The target is an excisionase-family DNA binding domain protein from Flavobacteriaceae.

Target sequence: MSSKIQVQRICEYCKEEFTAKKTTTKYCSHKCNSRHYKEKVKQAKISKSNEETTHKITLEVEKLNVLEFLTPKQVSVLLSCSIKTVYRNIKKGNIKAINFGERTIRVKRSDIDDLFKM

Starting minibinder: GSSKEERAKREAIRRSKKIYNKIKKKEYNSSEPMWEDLKKLSKFIKEHLGHKLSPKQRKLFELLQEAIKNRRDIKEVKNALMRFIMSLILD

Folding the sequences together gives this model.
Amino acid sequence: MSSKIQVQRICEYCKEEFTAKKTTTKYCSHKCNSRHYKEKVKQAKISKSNEETTHKITLEVEKLNVLEFLTPKQVSVLLSCSIKTVYRNIKKGNIKAINFGERTIRVKRSDIDDLFKM
Amino acid sequence: GSSKEERAKREAIRRSKKIYNKIKKKEYNSSEPMWEDLKKLSKFIKEHLGHKLSPKQRKLFELLQEAIKNRRDIKEVKNALMRFIMSLILD
């Protein structure tokens, strides 16, 4: 009788039960090992890209946070929607706006904050 | 949408606004309760709305999830949450 270890383990990638020769074996095959590594690398790249995007957006939004009055374009940036959506919601009354005449529309920052009230 | 879908959307908005307002009003005495609330919110959204989000809503949700997972700066989390809330409201 061989003294070789045989243990049932669960592959960390495919989640299938398999027989391993070591108690520390993580993957049922080299293929699953490689796929898991490639997925980890892909997720790390996505995470870094998301981090950079979130940081850039936050810097832009914080510049807008000091403005008491915003243009419809600035509102669209703040709320991550199209300028068309901003104008539609002003027309509907969902976003209050002040018309200074001749295509000069401004939105008071406090009226944006009111959208988040319970 | 179905009645169940609309209820899940309204509940996601309600929970999201609650957390957003607590952050804005500085009503969290420490960070751990905030992270737990955010993790519960993320789980709820993923389970009940995950496949129903538009491409834009999904992108904003992914940015929010990343901010929560990595425990990013509170301003970044707040802004990501705000943008996601508005994507649901102005849909």
């Amino acid at each position: 009788m061989s003294s070789k270890i045989q243990v049932q383990r669960i592959c960390e990638y495919c989640k299938e039960e398999f027989t391993a020769k070591k108690t520390t074996t993580k993957y049922c095959s080299h293929k699953c090992n490689s796929r898991h590594y490639k997925e980890k690398v892909k997720q790390a790249k996505i995470s870094k890209s998301n981090e950079e995007t979130t940081h850039k957006i936050t810097l832009e939004v914080e510049k807008l946070n000091v403005l008491e009055f915003l243009t419809p374009k600035q509102v669209s940036v703040l709320l991550s929607c199209s300028i068309k959506t901003v104008y539609r919601n002003i027309k509907k009354g969902n976003i209050k706006a002040i018309n200074f005449g001749e295509r000069t529309i401004r939105v008071k920052r406090s009226d944006i904050d009111d959208l988040f009230k319970m | 949408g179905s009645s169940k879908e609309e209820r899940a959307k309204r509940e996601a908005i309600r929970r999201s606004k609650k957390i957003y307002n607590k952050i804005k009003k500085k009503e969290y005495n420490s960070s751990e309760p905030m992270w737990e609330d955010l993790k519960k919110l993320s789980k709820f959204i993923k389970e009940h709305l995950g496949h129903k989000l538009s491409p834009k809503q999904r992108k904003l949700f992914e940015l929010l999830q990343e901010a929560i997972k990595n425990r990013r700066d509170i301003k970044e989390v707040k802004n990501a949450l705000m943008r996601f809330i508005m994507s649901l409201i102005l849909d």

Every structure and binding outcome here is a computed prediction, not a measurement.

## Round 1

Does Asn79 to Tyr outperform the starting design? Yes, it is predicted to bind better.

On binder helix 4, Asn79 touches target Val61 and hydrogen-bonds to Glu62. Tyrosine keeps both, adds packing against target Thr58 and Glu62, and hydrogen-bonds to Asn65. A broad ring with a polar tip seems to suit this partly polar surface. This becomes the working design.

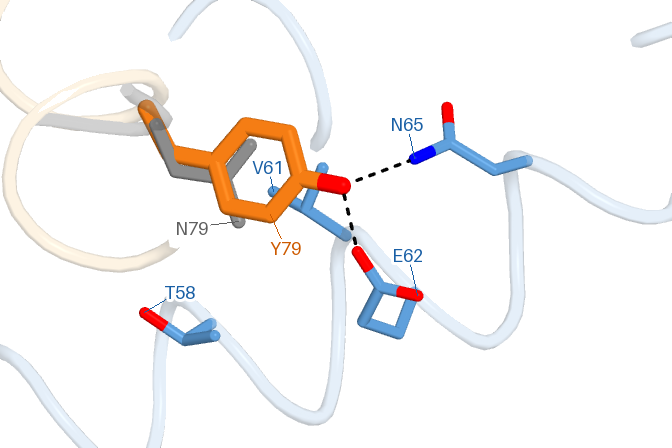
Asn79 to Tyr beside target Thr58, Val61, Glu62 and Asn65, with the old side chain gray, the new orange and the target blue. These views use one predicted model apiece and draw its polar contacts as dashes; a bond that most other predictions lack is treated as absent in the text.

## Round 2

How would binding shift with Met86 to Phe? It would probably stay about the same.

Both side chains pack from helix 4 against target Leu79, Leu115 and Phe116, and the ring also reaches Ile112. This greasy patch apparently accepts either. Met86 stays.

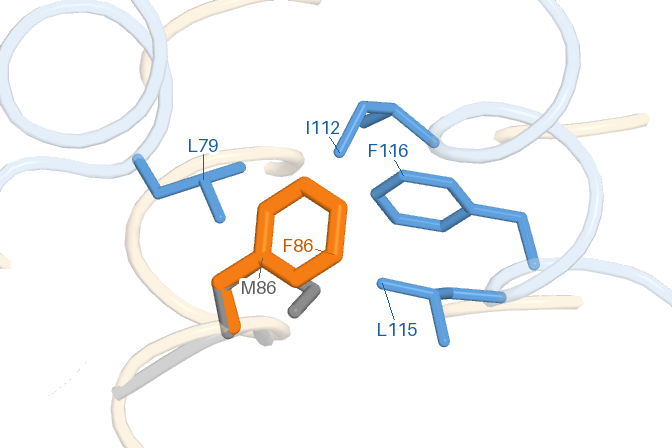
Met86 to Phe beside target Leu79, Ile112, Leu115 and Phe116.

## Round 3

Would Ala80 to Met change binding? Yes, the model expects it to strengthen.

Alanine on helix 4 makes no lasting contact, whereas methionine reaches target Thr54 and Ile57, probably filling unused space with nonpolar surface. Met80 joins the working design.

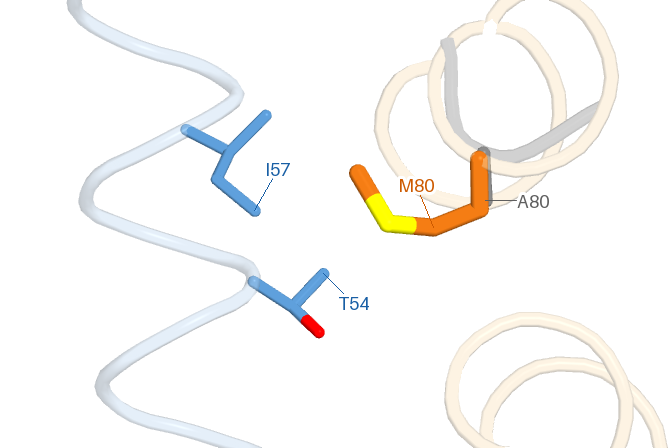
Ala80 to Met beside target Thr54 and Ile57.

## Round 4

How do Met82 to Asp and Arg83 to Lys rate together? They are predicted to be very harmful.

On helix 4, Met82 rests against target Leu78 and Phe116. Arg83 lies along target Ile57 and Ser80 and hydrogen-bonds to the backbone of Val77 and Leu78. The variant has no reliable modelled pose. Burying a charge could be costly, as could losing arginine's branched hydrogen-bonding tip, but the two effects cannot be separated. Neither mutation is kept.

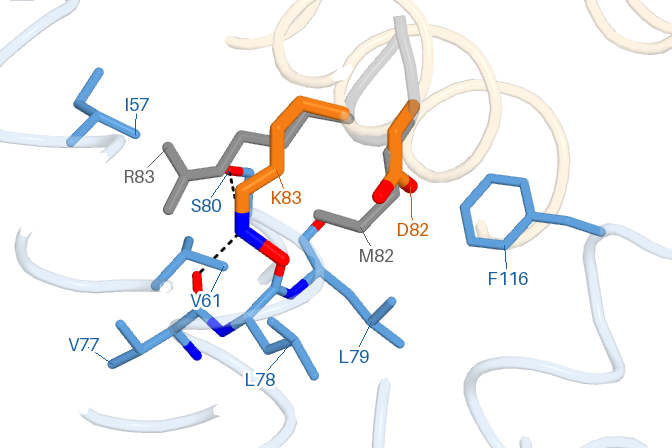
Met82 to Asp and Arg83 to Lys near target Ile57, Val77, Leu78, Ser80 and Phe116.

## Round 5

Does Lys17 to His with Met82 to Phe outperform the working design? No, its predicted binding is far weaker.

On helix 1, histidine keeps lysine's hydrogen bond to the target Leu115 backbone and adds one to Phe116, but leaves Met118. Phe82 adds target Leu79 to its neighbors. Elsewhere, binder Lys24 loses its salt bridge to target Asp113, and binder Tyr79 its hydrogen bond to target Glu62. The rings may shift the fit, though neither can be blamed alone. Both are dropped.

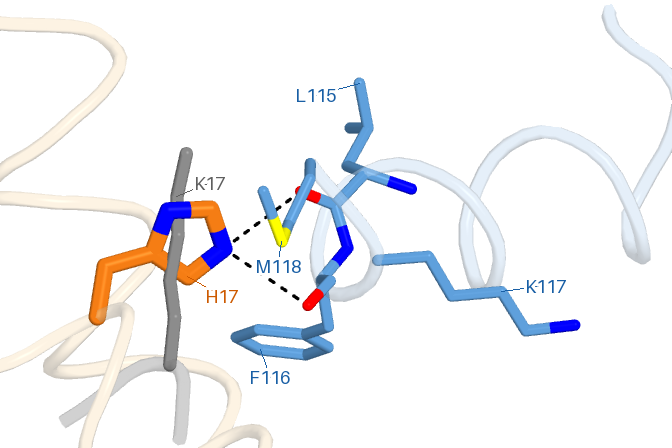
Lys17 to His near target Leu115, Phe116 and Met118, with the old binder overlaid on the new pose.

## Round 6

How would binding respond to Arg14 to Leu? It would likely weaken sharply.

Arg14 on helix 1 only grazes target Met118, and leucine has no stable partner, which hardly explains the drop. Salt bridges from binder Lys24 to target Asp113 and binder Arg72 to target Glu51 also vanish, suggesting an indirect effect. Arg14 stays.

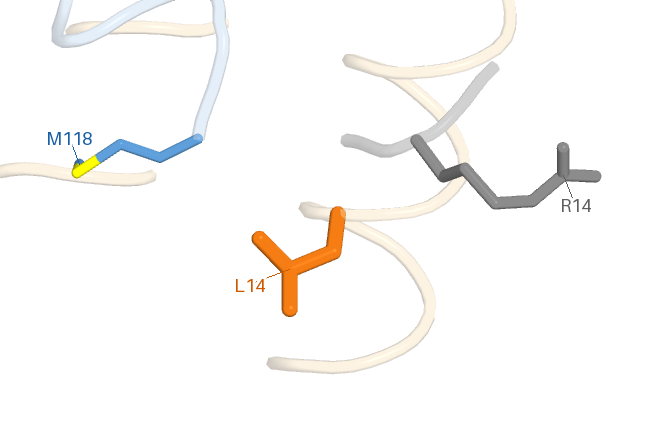
Arg14 to Leu near target Met118.

## Round 7

Would Arg83 to Pro make a difference? Yes, binding is predicted to be much weaker.

Proline merely brushes target Leu79 and Ser80, giving up arginine's packing on Ile57 and its hydrogen bonds to the target backbone. It may also distort helix 4. Arg83 remains.

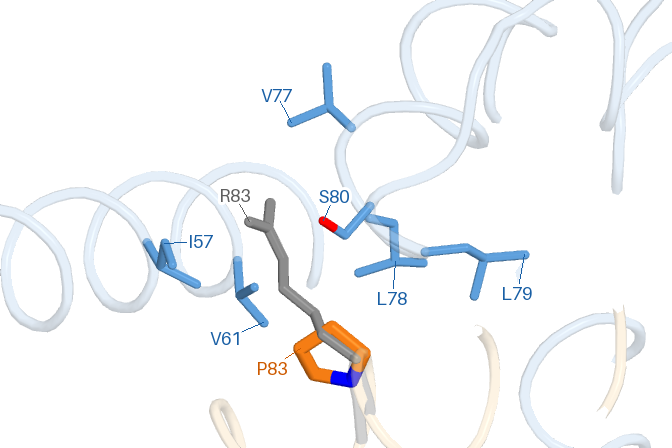
Arg83 to Pro near target Ile57, Val77, Leu78, Leu79 and Ser80.

## Round 8

How do Leu60 to Tyr and Leu63 to Ala rate? They are most likely harmful.

Both sit on helix 3. Tyr60, like leucine, scarcely reaches target Ser80, while Ala63 gives up the contact with target Asn50. Binder Glu66 also loses target Ser47 and Asn50. Helix 3 may sit less snugly, though neither mutation is tested alone. The pair is discarded.

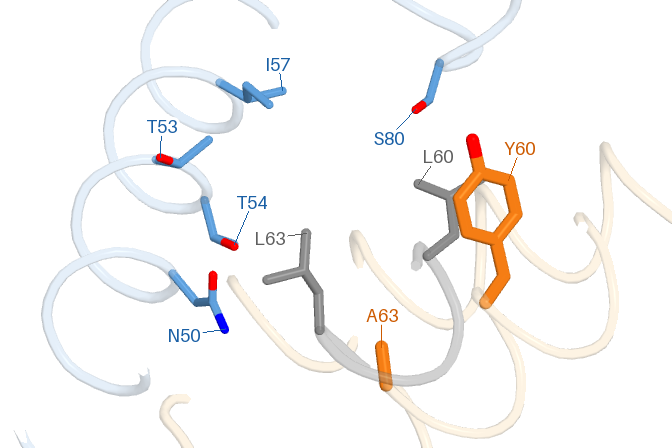
Leu60 to Tyr and Leu63 to Ala near target Asn50, Thr53 and Ser80.

## Round 9

Does Lys17 to Ile beat the working design? No, it is predicted to bind less well.

Isoleucine still lies against target Phe116 and Met118, but its hydrocarbon side chain cannot hydrogen-bond to the Leu115 backbone. That bond probably helps, although round 5 shows that keeping it is no guarantee. Lys17 stays.

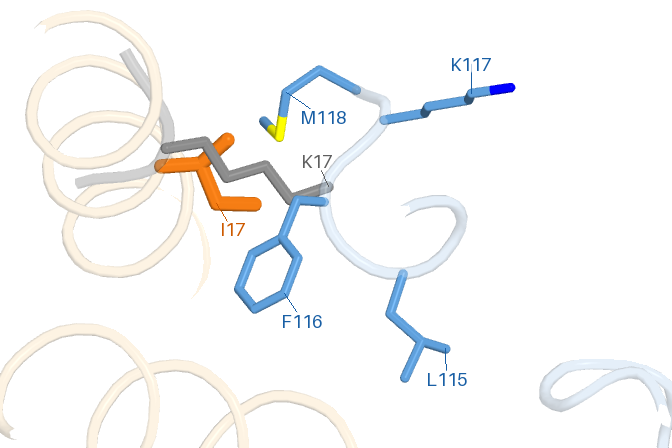
Lys17 to Ile beside target Leu115, Phe116 and Met118.

## Round 10

How would binding shift with Leu90 to Lys? It would likely become far weaker.

Leu90, at the end of helix 4, rests against target Asn89. With lysine, the model finds no dependable placement for the binder. A positive charge may be unwelcome near target Leu79 and Arg88. Leu90 is retained.

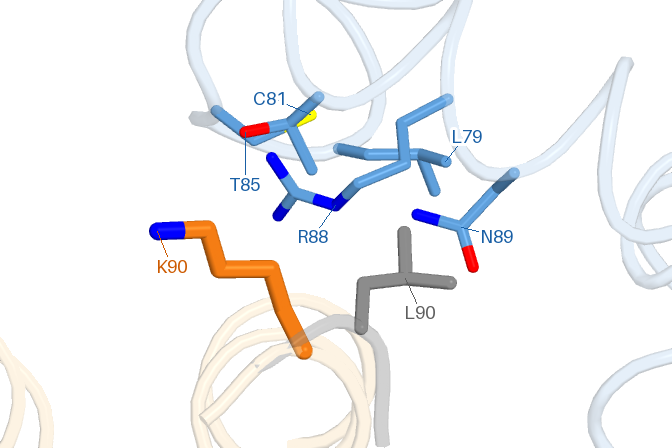
Leu90 to Lys near target Leu79, Thr85, Arg88 and Asn89.

## Round 11

Would Leu60 to Asn with Glu66 to Asn alter binding? Yes, it is expected to strengthen.

On helix 3, Asn60 turns a glancing contact with target Ser80 into a hydrogen bond. Asn66 keeps glutamate's contacts with target Ser47 and Asn50, and binder Asn70 gains a hydrogen bond to target Glu51. Removing a negative charge near Glu51 may help, but the credit cannot be divided. Both mutations enter the working design.

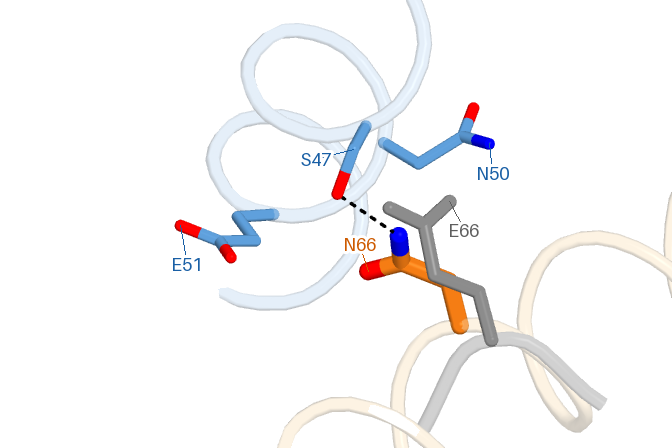
Glu66 to Asn beside target Ser47, Asn50 and Glu51.

## Round 12

How do Gln65 to Glu and Asn70 to Lys rate? Together they are most likely neutral.

Position 65 on helix 3 has no regular target partner either way. Nearby, Lys70 trades asparagine's hydrogen bonds to target Ser47 and Glu51 for faint contact, so those bonds appear dispensable in this pairing. The working design is unchanged.

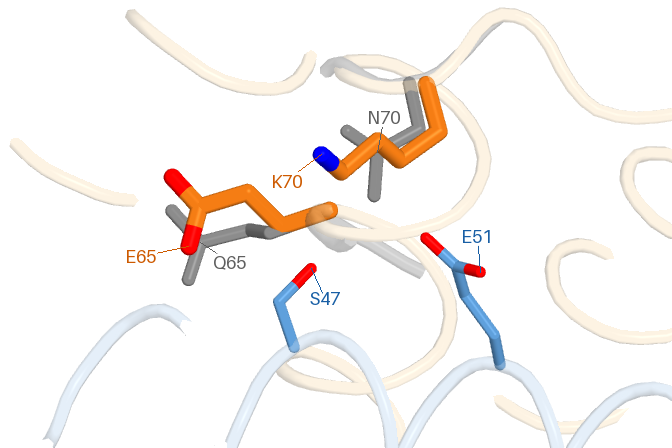
Gln65 to Glu and Asn70 to Lys, shown with target Ser47 and Glu51.

## Round 13

Does Glu76 to Asp outperform the working design? No, predicted binding is on par.

Glu76 on helix 4 lies against target Thr54 and Thr58 and hydrogen-bonds to His55. The shorter aspartate keeps Thr54 and bonds to Thr58 instead, apparently an even trade. Glu76 stays.

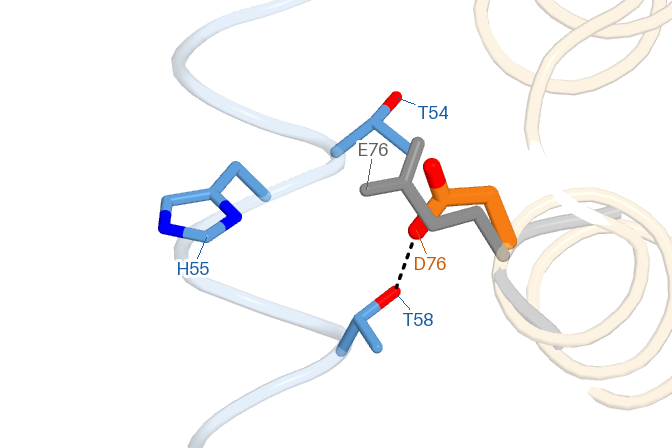
Glu76 to Asp beside target Thr54, His55 and Thr58.

## Round 14

How would binding respond to Arg10 to Gln? It would probably not shift.

Neither side chain engages the target from this spot on helix 1, so there seems little to gain or lose. Arg10 remains.

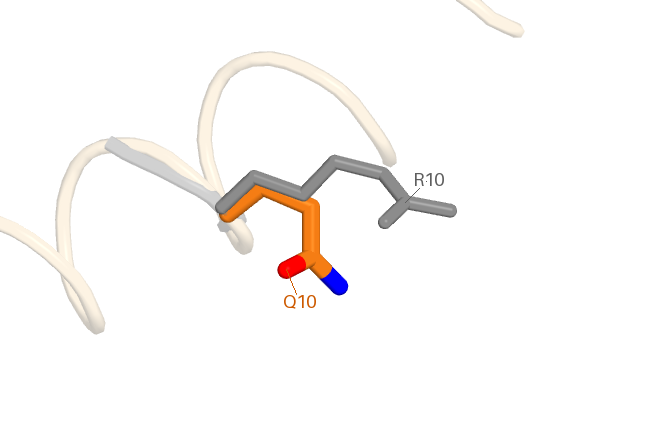
Arg10 to Gln, with no target residue close enough to draw.

## Round 15

Would Glu76 to Asp with Arg83 to Gln change binding? Yes, the prediction is far weaker binding.

Asp76 behaves as in round 13, where it is neutral, so Gln83 is the likely cause. It touches target Ser80 and bonds to the Leu78 backbone, but loses Ile57 and the bonds to Val77 and Ser80. Binder Asn60 also loses its bond to target Ser80. Neither mutation is kept.

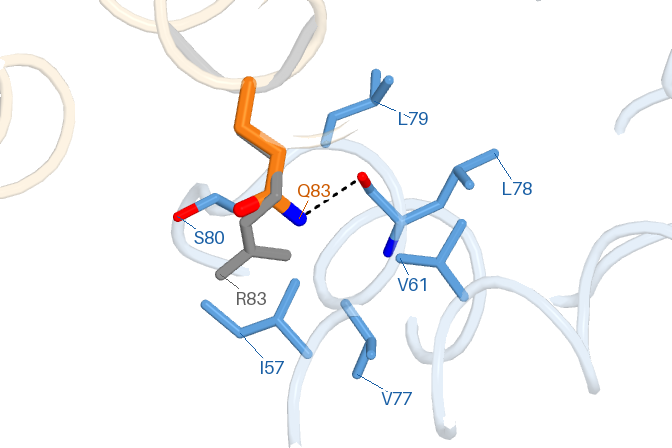
Arg83 to Gln near target Ile57, Val77, Leu78 and Ser80.

## Round 16

How does Lys18 to Ile rate? It is most likely neutral.

On helix 1, isoleucine settles against target Met118, which lysine only skims. Extra packing on this terminal residue seems worth little. Lys18 stays.

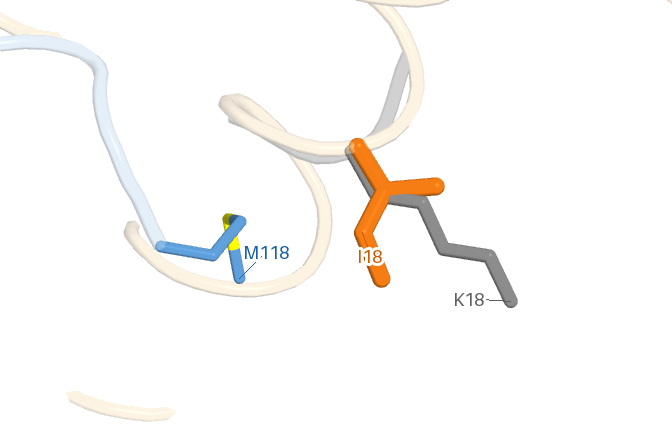
Lys18 to Ile beside target Met118.

## Round 17

Does Arg83 to Gln with Ile89 to Met beat the working design? No, its predicted binding is much weaker.

On helix 4, Met89 firms up a marginal contact with target Leu115. Gln83 holds target Ser80 but again loses Ile57 and Val77. Met89 is untested alone, but the resemblance to round 15 points to glutamine. Both are dropped.

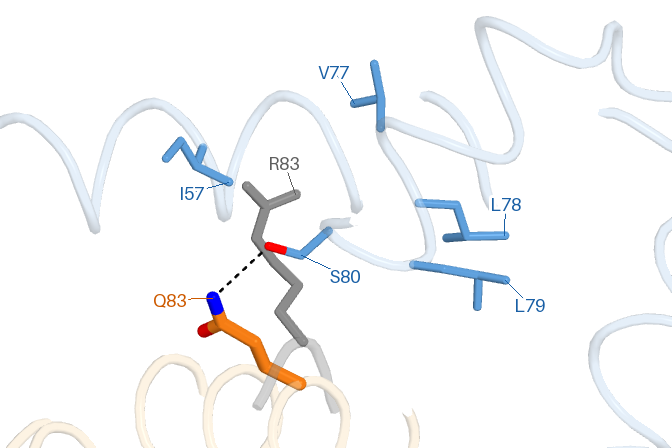
Arg83 to Gln near target Ile57, Val77 and Ser80.

## What the predictions favor

The best design comes from round 11 and carries Asn60, Asn66, Tyr79 and Met80. It is predicted to bind far better than the start, with a confidently modelled interface.

Final sequence: GSSKEERAKREAIRRSKKIYNKIKKKEYNSSEPMWEDLKKLSKFIKEHLGHKLSPKQRKNFELLQNAIKNRRDIKEVKYMLMRFIMSLILD

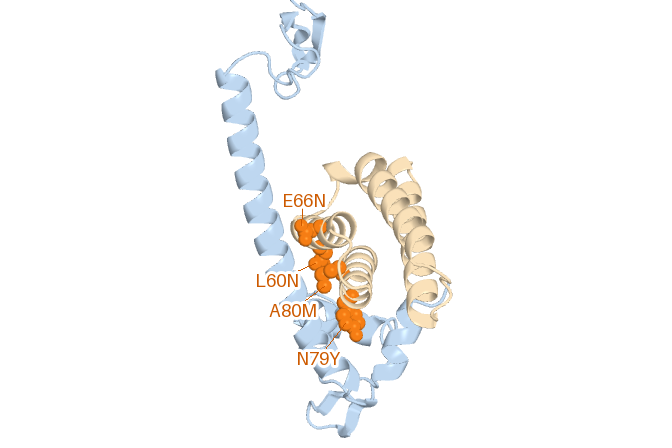
The final complex, with the target pale blue, the binder pale orange and side chains that differ from the start as orange spheres.

Binder helix 4 carries most of the interface. The predictions favor tyrosine at 79 against target Val61, Glu62 and Asn65, and methionine at 80 against target Thr54 and Ile57. They favor arginine at 83, spanning target Ile57, Val77 and Ser80: every variant replacing it fares far worse. Nonpolar residues at binder 82, 86 and 90 cover the patch around target Leu78, Leu79 and Phe116, and 86 accepts either Met or Phe.

At the edges, the models prefer Lys17 bonding to the target Leu115 backbone, Arg14 left in place, and the Asn60 and Asn66 pair facing target Ser80 and Ser47, with Leu63 between them. Binder positions 10, 18 and 76 tolerate the changes tried.

The predictions argue against proline in helix 4, lysine at 90 and purely nonpolar replacements at 14 or 17. Asp82, Phe82, His17, Tyr60 and Ala63 also warrant caution, though each appears only in a double mutant.